Side-chain replacements in a minibinder against an Immunity protein 35 domain

The target is an Immunity protein 35 domain-containing protein from Hyphomicrobiales.

Target sequence: MDVHNAAEAETIFRTKFLSTLKHDFVVLETQEHDFGWVFLYTTRRYVETKDPSTLVPGSGPVVVLRNGDVVPLTTSAPPDMAIAAFEADWRKAQGR

Starting binder sequence: MKEKELEKEIKEALEAWKNGEITSEEFHKRIKKIIRKYGVEAVIKAYEKVAAEYAKEIGGPFFPPPPQNPDMTIEEYIKFIYEEVKKEEQ

Predicted complex (target, then binder):
């Protein structure tokens, strides 16, 4: 399946990843990369109430690849480092 | 005050992790020591307060270095670490 834009990527992210979780999440940021799209997200309740008890600290970045595959990134590092590490691995796999 | 000292210890661990100075493993070890020192309930409250300050300051979601389970609230996460502390003290 070819993913053509951020809106299609977000639909996949929501239906294949967010739908498996028990909390109601919303997208905070979408980043487009050569490999696909990165989603950052948090609970809708936190966005609406700013109540810190509604935060889910394991909400690490999630990649939707241009082929529609969904890859949750590690939470062992800050998001920007996890994204950079994923991109480096992806480029290496492309023979770069 | 002990409450302010606790918040400072949590914030320092989060800053170190955010800046790439420590790994998630070291962050968890620091949280374990903090739980031993202050107790689980105090740490939950302080962690929630610090996390809210972080989210407001950076304008985005808080990404602590937790287990790879996005279904845990801060309370669930701290209690999860506390179970590890209890096992280590057996």
């Amino acid at each position: 399946m070819d993913v053509h834009n951020a809106a299609e990527a977000e639909t996949i992210f929501r239906t294949k990843f967010l739908s498996t979780l028990k909390h109601d999440f919303v997208v905070l940021e979408t980043q487009e990369h050569d490999f696909g799209w990165v989603f950052l997200y948090t609970t809708r309740r936190y966005v609406e109430t700013k109540d810190p008890s509604t935060l889910v600290p394991g909400s690490g970045p999630v990649v939707v690849l241009r082929n529609g595959d969904v890859v949750p990134l590690t939470t062992s590092a800050p998001p920007d480092m996890a994204i950079a590490a994923f991109e480096a691995d992806w480029r290496k796999a492309q023979g770069r | 005050m002990k409450e302010k000292e606790l918040e400072k210890e949590i914030k320092e661990a989060l800053e170190a992790w955010k800046n790439g100075e420590i790994t998630s493993e070291e962050f968890h070890k620091r949280i374990k020591k903090i739980i031993r020192k202050y107790g689980v309930e105090a740490v939950i409250k302080a962690y929630e307060k610090v996390a809210a300050e972080y989210a407001k300051e950076i304008g985005g979601p808080f990404f602590p270095p937790p287990p790879q389970n996005p279904d845990m609230t801060i309370e669930e996460y701290i209690k999860f670490i506390y179970e590890e502390v209890k096992k280590e003290e057996q």

All structures here are computed models, so every effect on binding is a prediction rather than a measurement.

1. The first mutant is W17K/I74V. Binder W17, in helix 1, packs against target A77 and P78, and binder I74, in helix 4, against target L55 and P57. The pair is predicted to impair binding, so the starting design remains the parent sequence. No reliable bound arrangement emerges. Both replacements remove nonpolar surface, and either could be responsible.

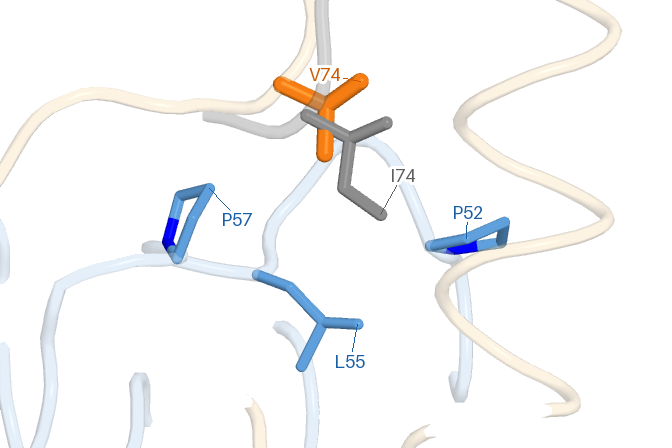
I74V near target P52, L55 and P57, with the old side chain gray, the new one orange and target residues blue. Here and below, any dashes link polar atoms that lie close in one sampled model; the discussion ignores those that don't recur across predictions.

2. A55V enlarges a helix 3 residue that only grazes target Y46. It is predicted to improve binding and enters the parent sequence. Valine packs against Y46, probably filling space that alanine leaves open. Binder F63 also reaches target L55, and binder D71 gains a hydrogen bond to target H23.

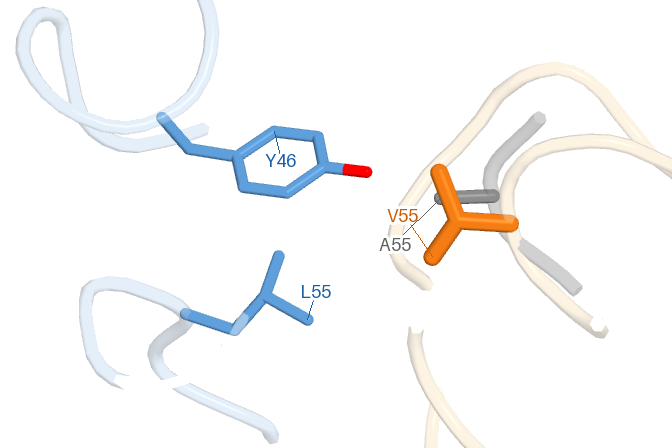
A55V with target Y46 and L55.

3. In K18A/A52V, the original lysine lies at the fringe of target P78 and M81, while the helix 3 alanine rests on target P52. This mutant is predicted to diminish binding and is set aside. Its placement on the target is uncertain. Valine may crowd P52, but the replacements cannot be judged separately.

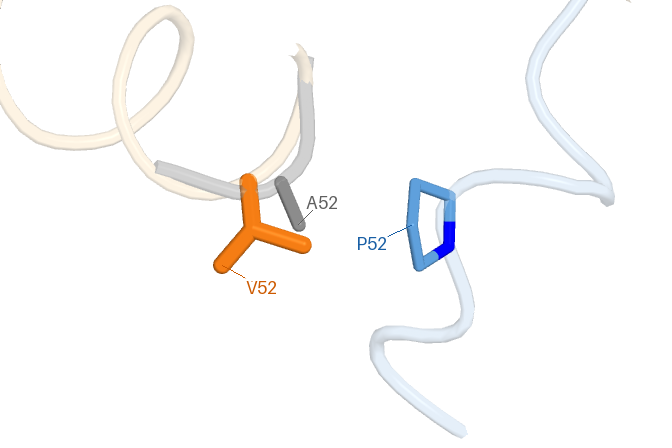
A52V beside target P52.

4. F63M replaces a loop phenylalanine lying against target L55 and P57. Predicted binding is essentially unchanged, and the parent sequence stands. Methionine keeps the P57 contact, although the L55 contact and hydrogen bonds to target S76 and H23 lapse. An aromatic ring seems dispensable here.

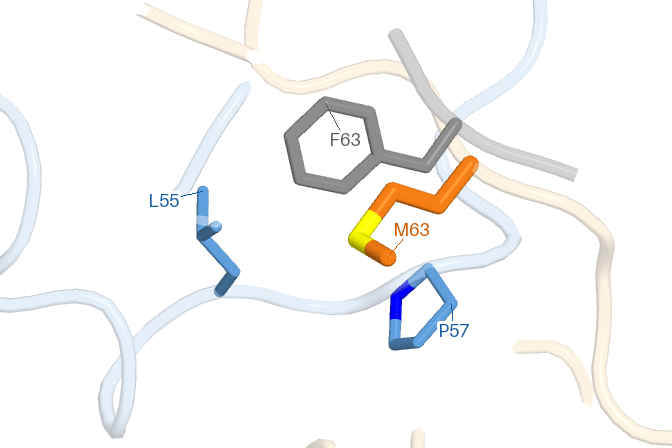
F63M with target L55 and P57.

5. W17F/P70G alters the tryptophan on target A77 and P78 and a loop proline that brushes target G58. The mutant is predicted to bind about as well as the parent sequence and is not adopted. Phenylalanine covers target S76, A77 and P78, while glycine makes no lasting contact. A smaller aromatic ring apparently serves at position 17.

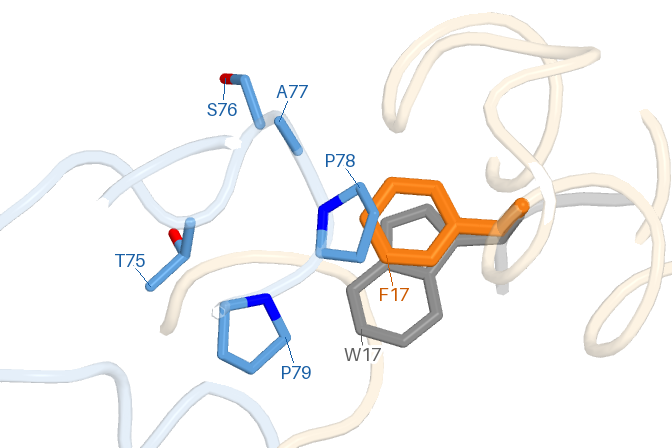
W17F alongside target T75 through P79.

6. Next comes S24T/A51E. The helix 2 serine hydrogen-bonds to the backbone of target T75 and S76, and the helix 3 alanine sits at the edge of target L55. Together the replacements are predicted to impair binding, and both are dropped. Threonine loses the hydrogen bonds to S76, and binder residues 61–63 lose packing on target T42, L40 and L55. The extra methyl group, or a charge beside leucine, may shift the binder.

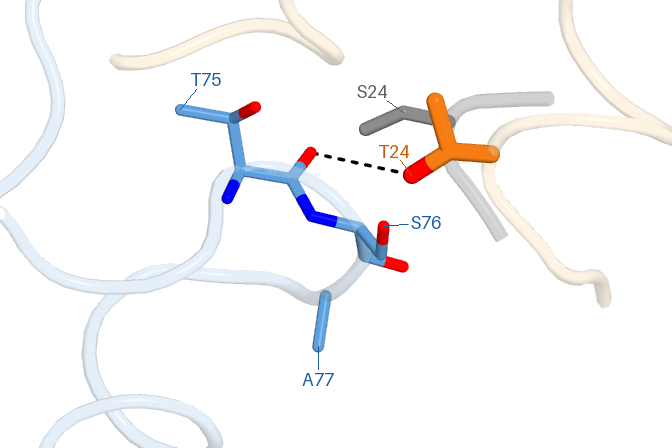
S24T with target T75, S76 and A77.

7. G20A/P70Q changes loop residues that lightly touch target M81 and G58, respectively. The predicted effect on binding is negligible, leaving the parent sequence in place. Alanine packs on M81, whereas glutamine finds no steady partner. Neither position appears to contribute much at this stage.

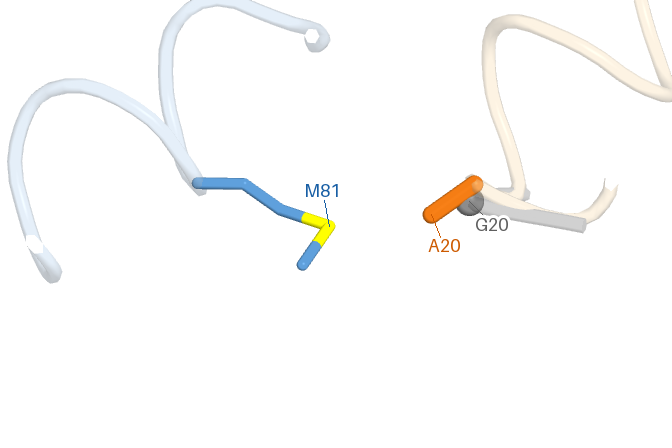
G20A beside target M81.

8. V55I/P65S replaces the valine on target Y46 and a loop proline on target G58 and T75. This combination is predicted to boost binding and becomes the parent sequence. Isoleucine reaches both Y46 and target L55, while serine packs on target P57 and hydrogen-bonds to T75. Either the added packing or the new polar contact could account for the gain.

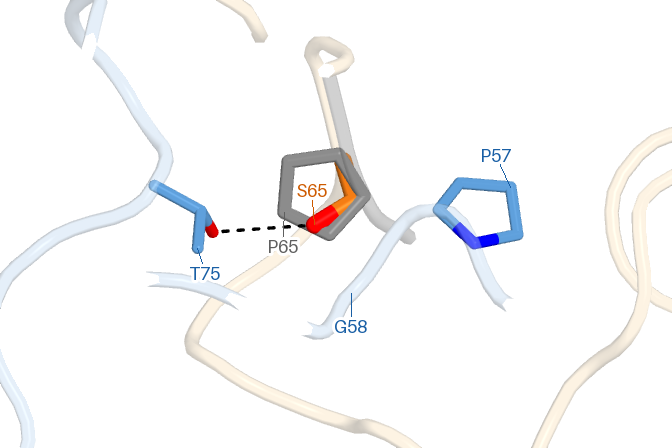
P65S with target P57, G58 and T75.

9. P67I/D71N involves two loop residues. The proline skims target T75, and the aspartate packs on target L21 and K22 and hydrogen-bonds to K22 and H23. The mutant is predicted to improve binding and is carried forward. Asparagine preserves those hydrogen bonds. The backbones of binder S65, I67 and Q68 now bond to T75, though the earlier serine bond is lost, and binder N69 pairs with the backbone of target G58. Removing proline frees a backbone NH, which may help this network form.

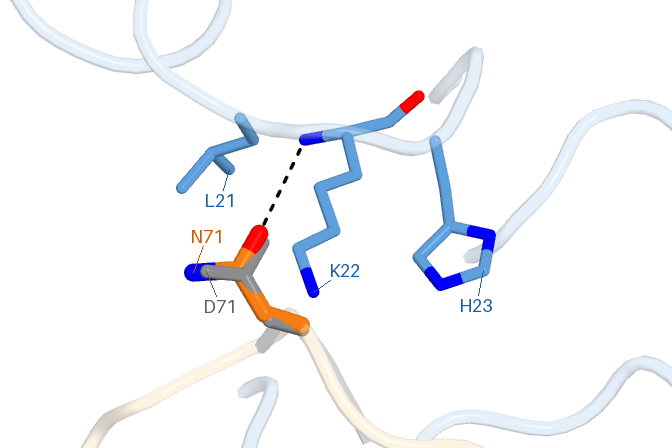
D71N with target L21, K22 and H23.

10. I55V/M72F restores valine where isoleucine contacts target Y46 and L55, and replaces a loop methionine bordering target L55, V56 and P57. Predicted binding improves, giving a new parent sequence. Valine retains Y46, and phenylalanine remains peripheral. Binder Q68, P70 and N71 gain packing on target F17, V56 and L21, respectively, so the benefit may come indirectly from a better-seated loop.

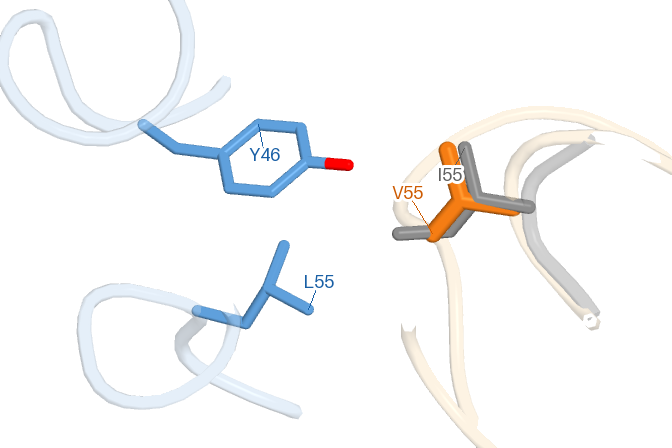
I55V with target Y46 and L55.

11. In K18M/P70G, the lysine still just reaches target P78 and M81, while the proline now nestles among target L21, F25, Y41, V56, G58 and S59. The mutant is predicted to diminish binding sharply and is discarded. Methionine packs on P78, but glycine makes only glancing contacts, and the loop loses backbone hydrogen bonds to target T75. P70G was tolerated in mutant 5, so proline may matter only once it occupies this pocket, although K18M could also contribute.

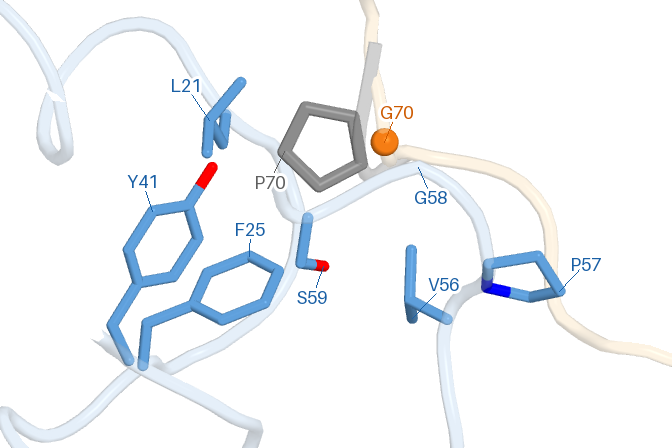
P70G amid target L21, F25, Y41 and V56 through S59.

12. G60P replaces a binder loop glycine with no persistent target contact. It is predicted to impair binding severely and is not retained. Proline scarcely reaches target L28, while binder Q68 loses packing on target F17 and hydrogen bonds to target Y41 and G60. Glycine probably permits a loop shape that proline cannot adopt.

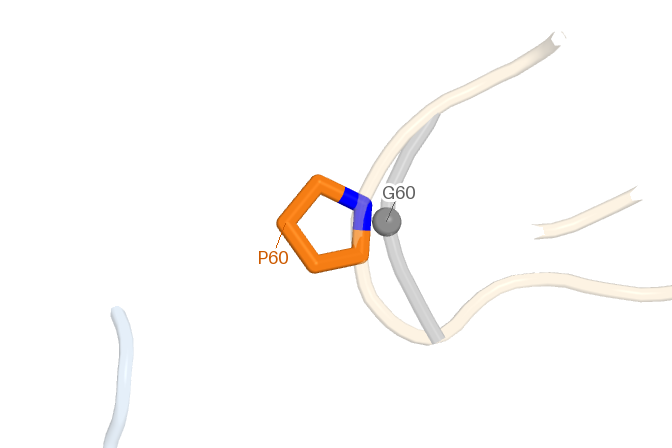
G60P, with no target residue near enough to be drawn.

13. E48K reverses the charge of a helix 3 residue packed against target P52 and S53. A large loss of binding is predicted, so the parent sequence keeps glutamate. Lysine makes only marginal contact with those residues, and binder Q68 leaves target F17. Electrostatics may contribute, but no broken salt bridge explains the size of the effect.

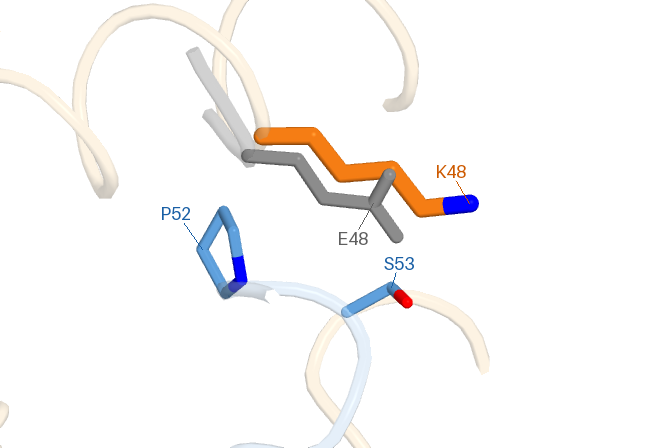
E48K with target P52 and S53.

14. E48K/F63L combines that charge reversal with replacement of the phenylalanine on target L55 and P57. This mutant is predicted to diminish binding greatly and is rejected. Leucine retains both contacts and adds a backbone hydrogen bond to target G58, but lysine loses target P52, and binder S65 and I67 lose backbone bonds to target T75. E48K alone does comparable harm, so leucine need not be at fault.

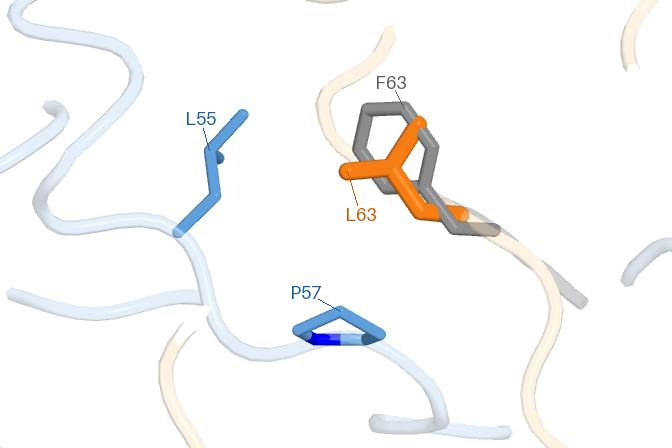
F63L with target L55 and P57.

15. G20V puts a branched side chain on the loop glycine bordering target M81. The replacement is predicted to impair binding strongly, and glycine stays. Valine packs on M81, but binder S24 loses its hydrogen bonds to target T75 and S76. Since alanine was tolerated in mutant 7, valine's bulk or backbone preference probably displaces the start of helix 2.

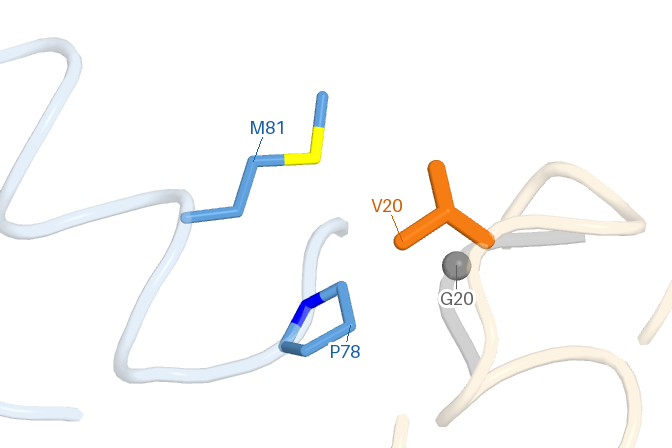
G20V near target P78 and M81.

16. P61Q replaces a loop proline seated on target L28, T42 and Y46. It is predicted to diminish binding substantially and is left out. Glutamine keeps only T42, while binder F62 loses target L40, and binder S24 and E25 lose hydrogen bonds to target S76. A flexible polar side chain seems a poor substitute for a compact ring on this largely nonpolar patch.

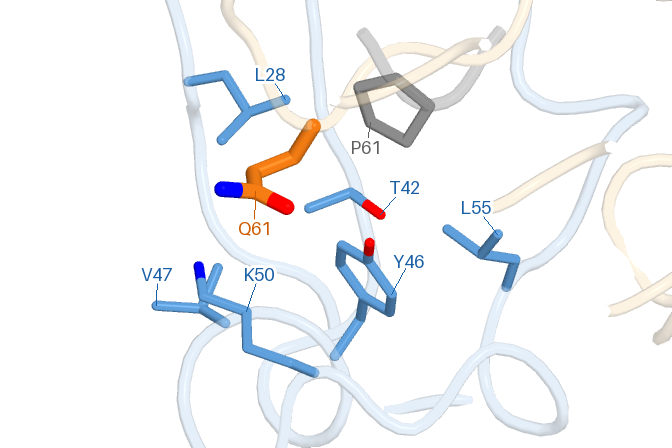
P61Q with target residues including L28, T42 and Y46.

17. G60P/F63L changes the binder glycine that lacks a steady partner and the phenylalanine on target L55 and P57. The pair is predicted to impair binding severely, and the parent sequence is unchanged. Proline makes no stable contact, and leucine preserves the packing, but the loop loses backbone hydrogen bonds to target T75. G60P by itself is a sufficient explanation.

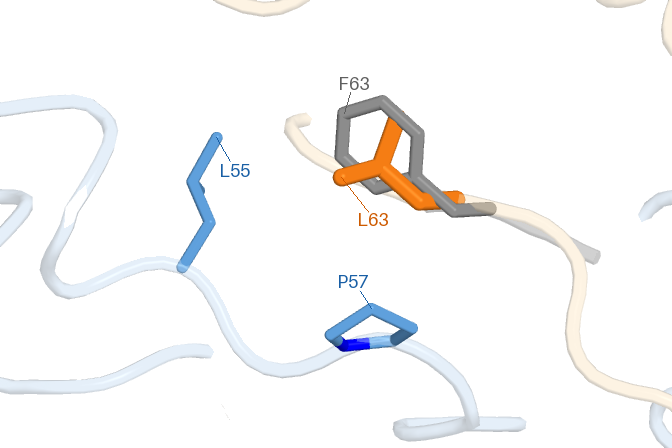
F63L beside target L55 and P57.

18. F62N exchanges a loop phenylalanine packed on target L28, L40 and P79 for a small amide. It is predicted to boost binding and joins the parent sequence. Asparagine retains P79 and hydrogen-bonds to the backbone of target Y41 and S59. Binder P64 takes over target A77 and P78 from binder W17. Satisfying these backbone groups plausibly outweighs the lost hydrophobic contact.

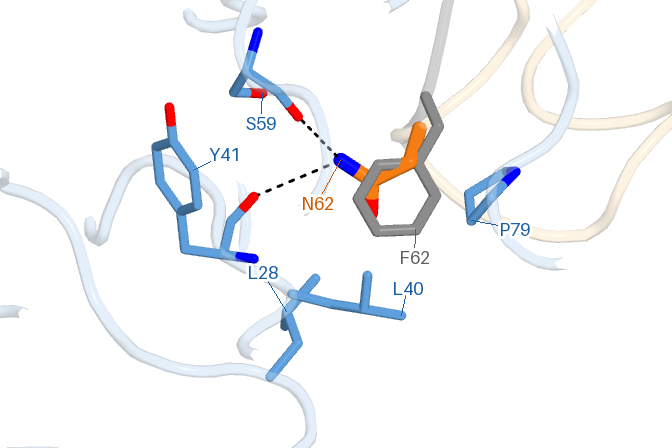
F62N with target L28, L40, Y41, S59 and P79.

Mutant 18 is the best design overall, carrying A55V/F62N/P65S/P67I/D71N/M72F. Its interface is modelled with confidence, and it is predicted to bind far better than the starting design.

Final binder sequence: MKEKELEKEIKEALEAWKNGEITSEEFHKRIKKIIRKYGVEAVIKAYEKVAAEYVKEIGGPNFPSPIQNPNFTIEEYIKFIYEEVKKEEQ

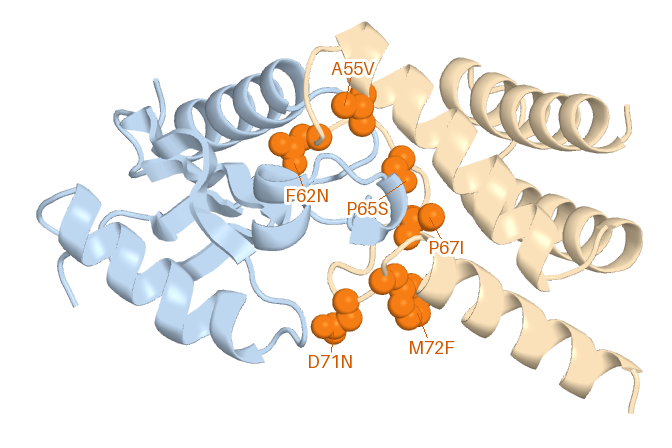
The final complex, with the target pale blue, the binder pale orange and side chains that differ from the start as orange spheres.

The predictions favor a binder whose long loop fits the target through both compact nonpolar packing and hydrogen bonds. Binder P61 suits target L28, T42 and Y46, and N62 suits the backbone of target Y41 and S59. Position 63 accepts phenylalanine or methionine against target P57, which binder I74 also covers. Binder S65 and I67 offer backbone bonds to target T75, while P70, N71 and E76 engage target L21 through H23, with E76 forming a salt bridge to K22.

In the binder's helices, the models favor glutamate at 48 and valine or isoleucine at 55, and are compatible with alanine at 52 and an aromatic ring at 17. They disfavor lysine at 48, valine at 20, proline at 60 and glutamine at 61, and suggest keeping proline at 70 once it is enclosed. Added packing is best avoided when it costs hydrogen bonds to target T75 and S76.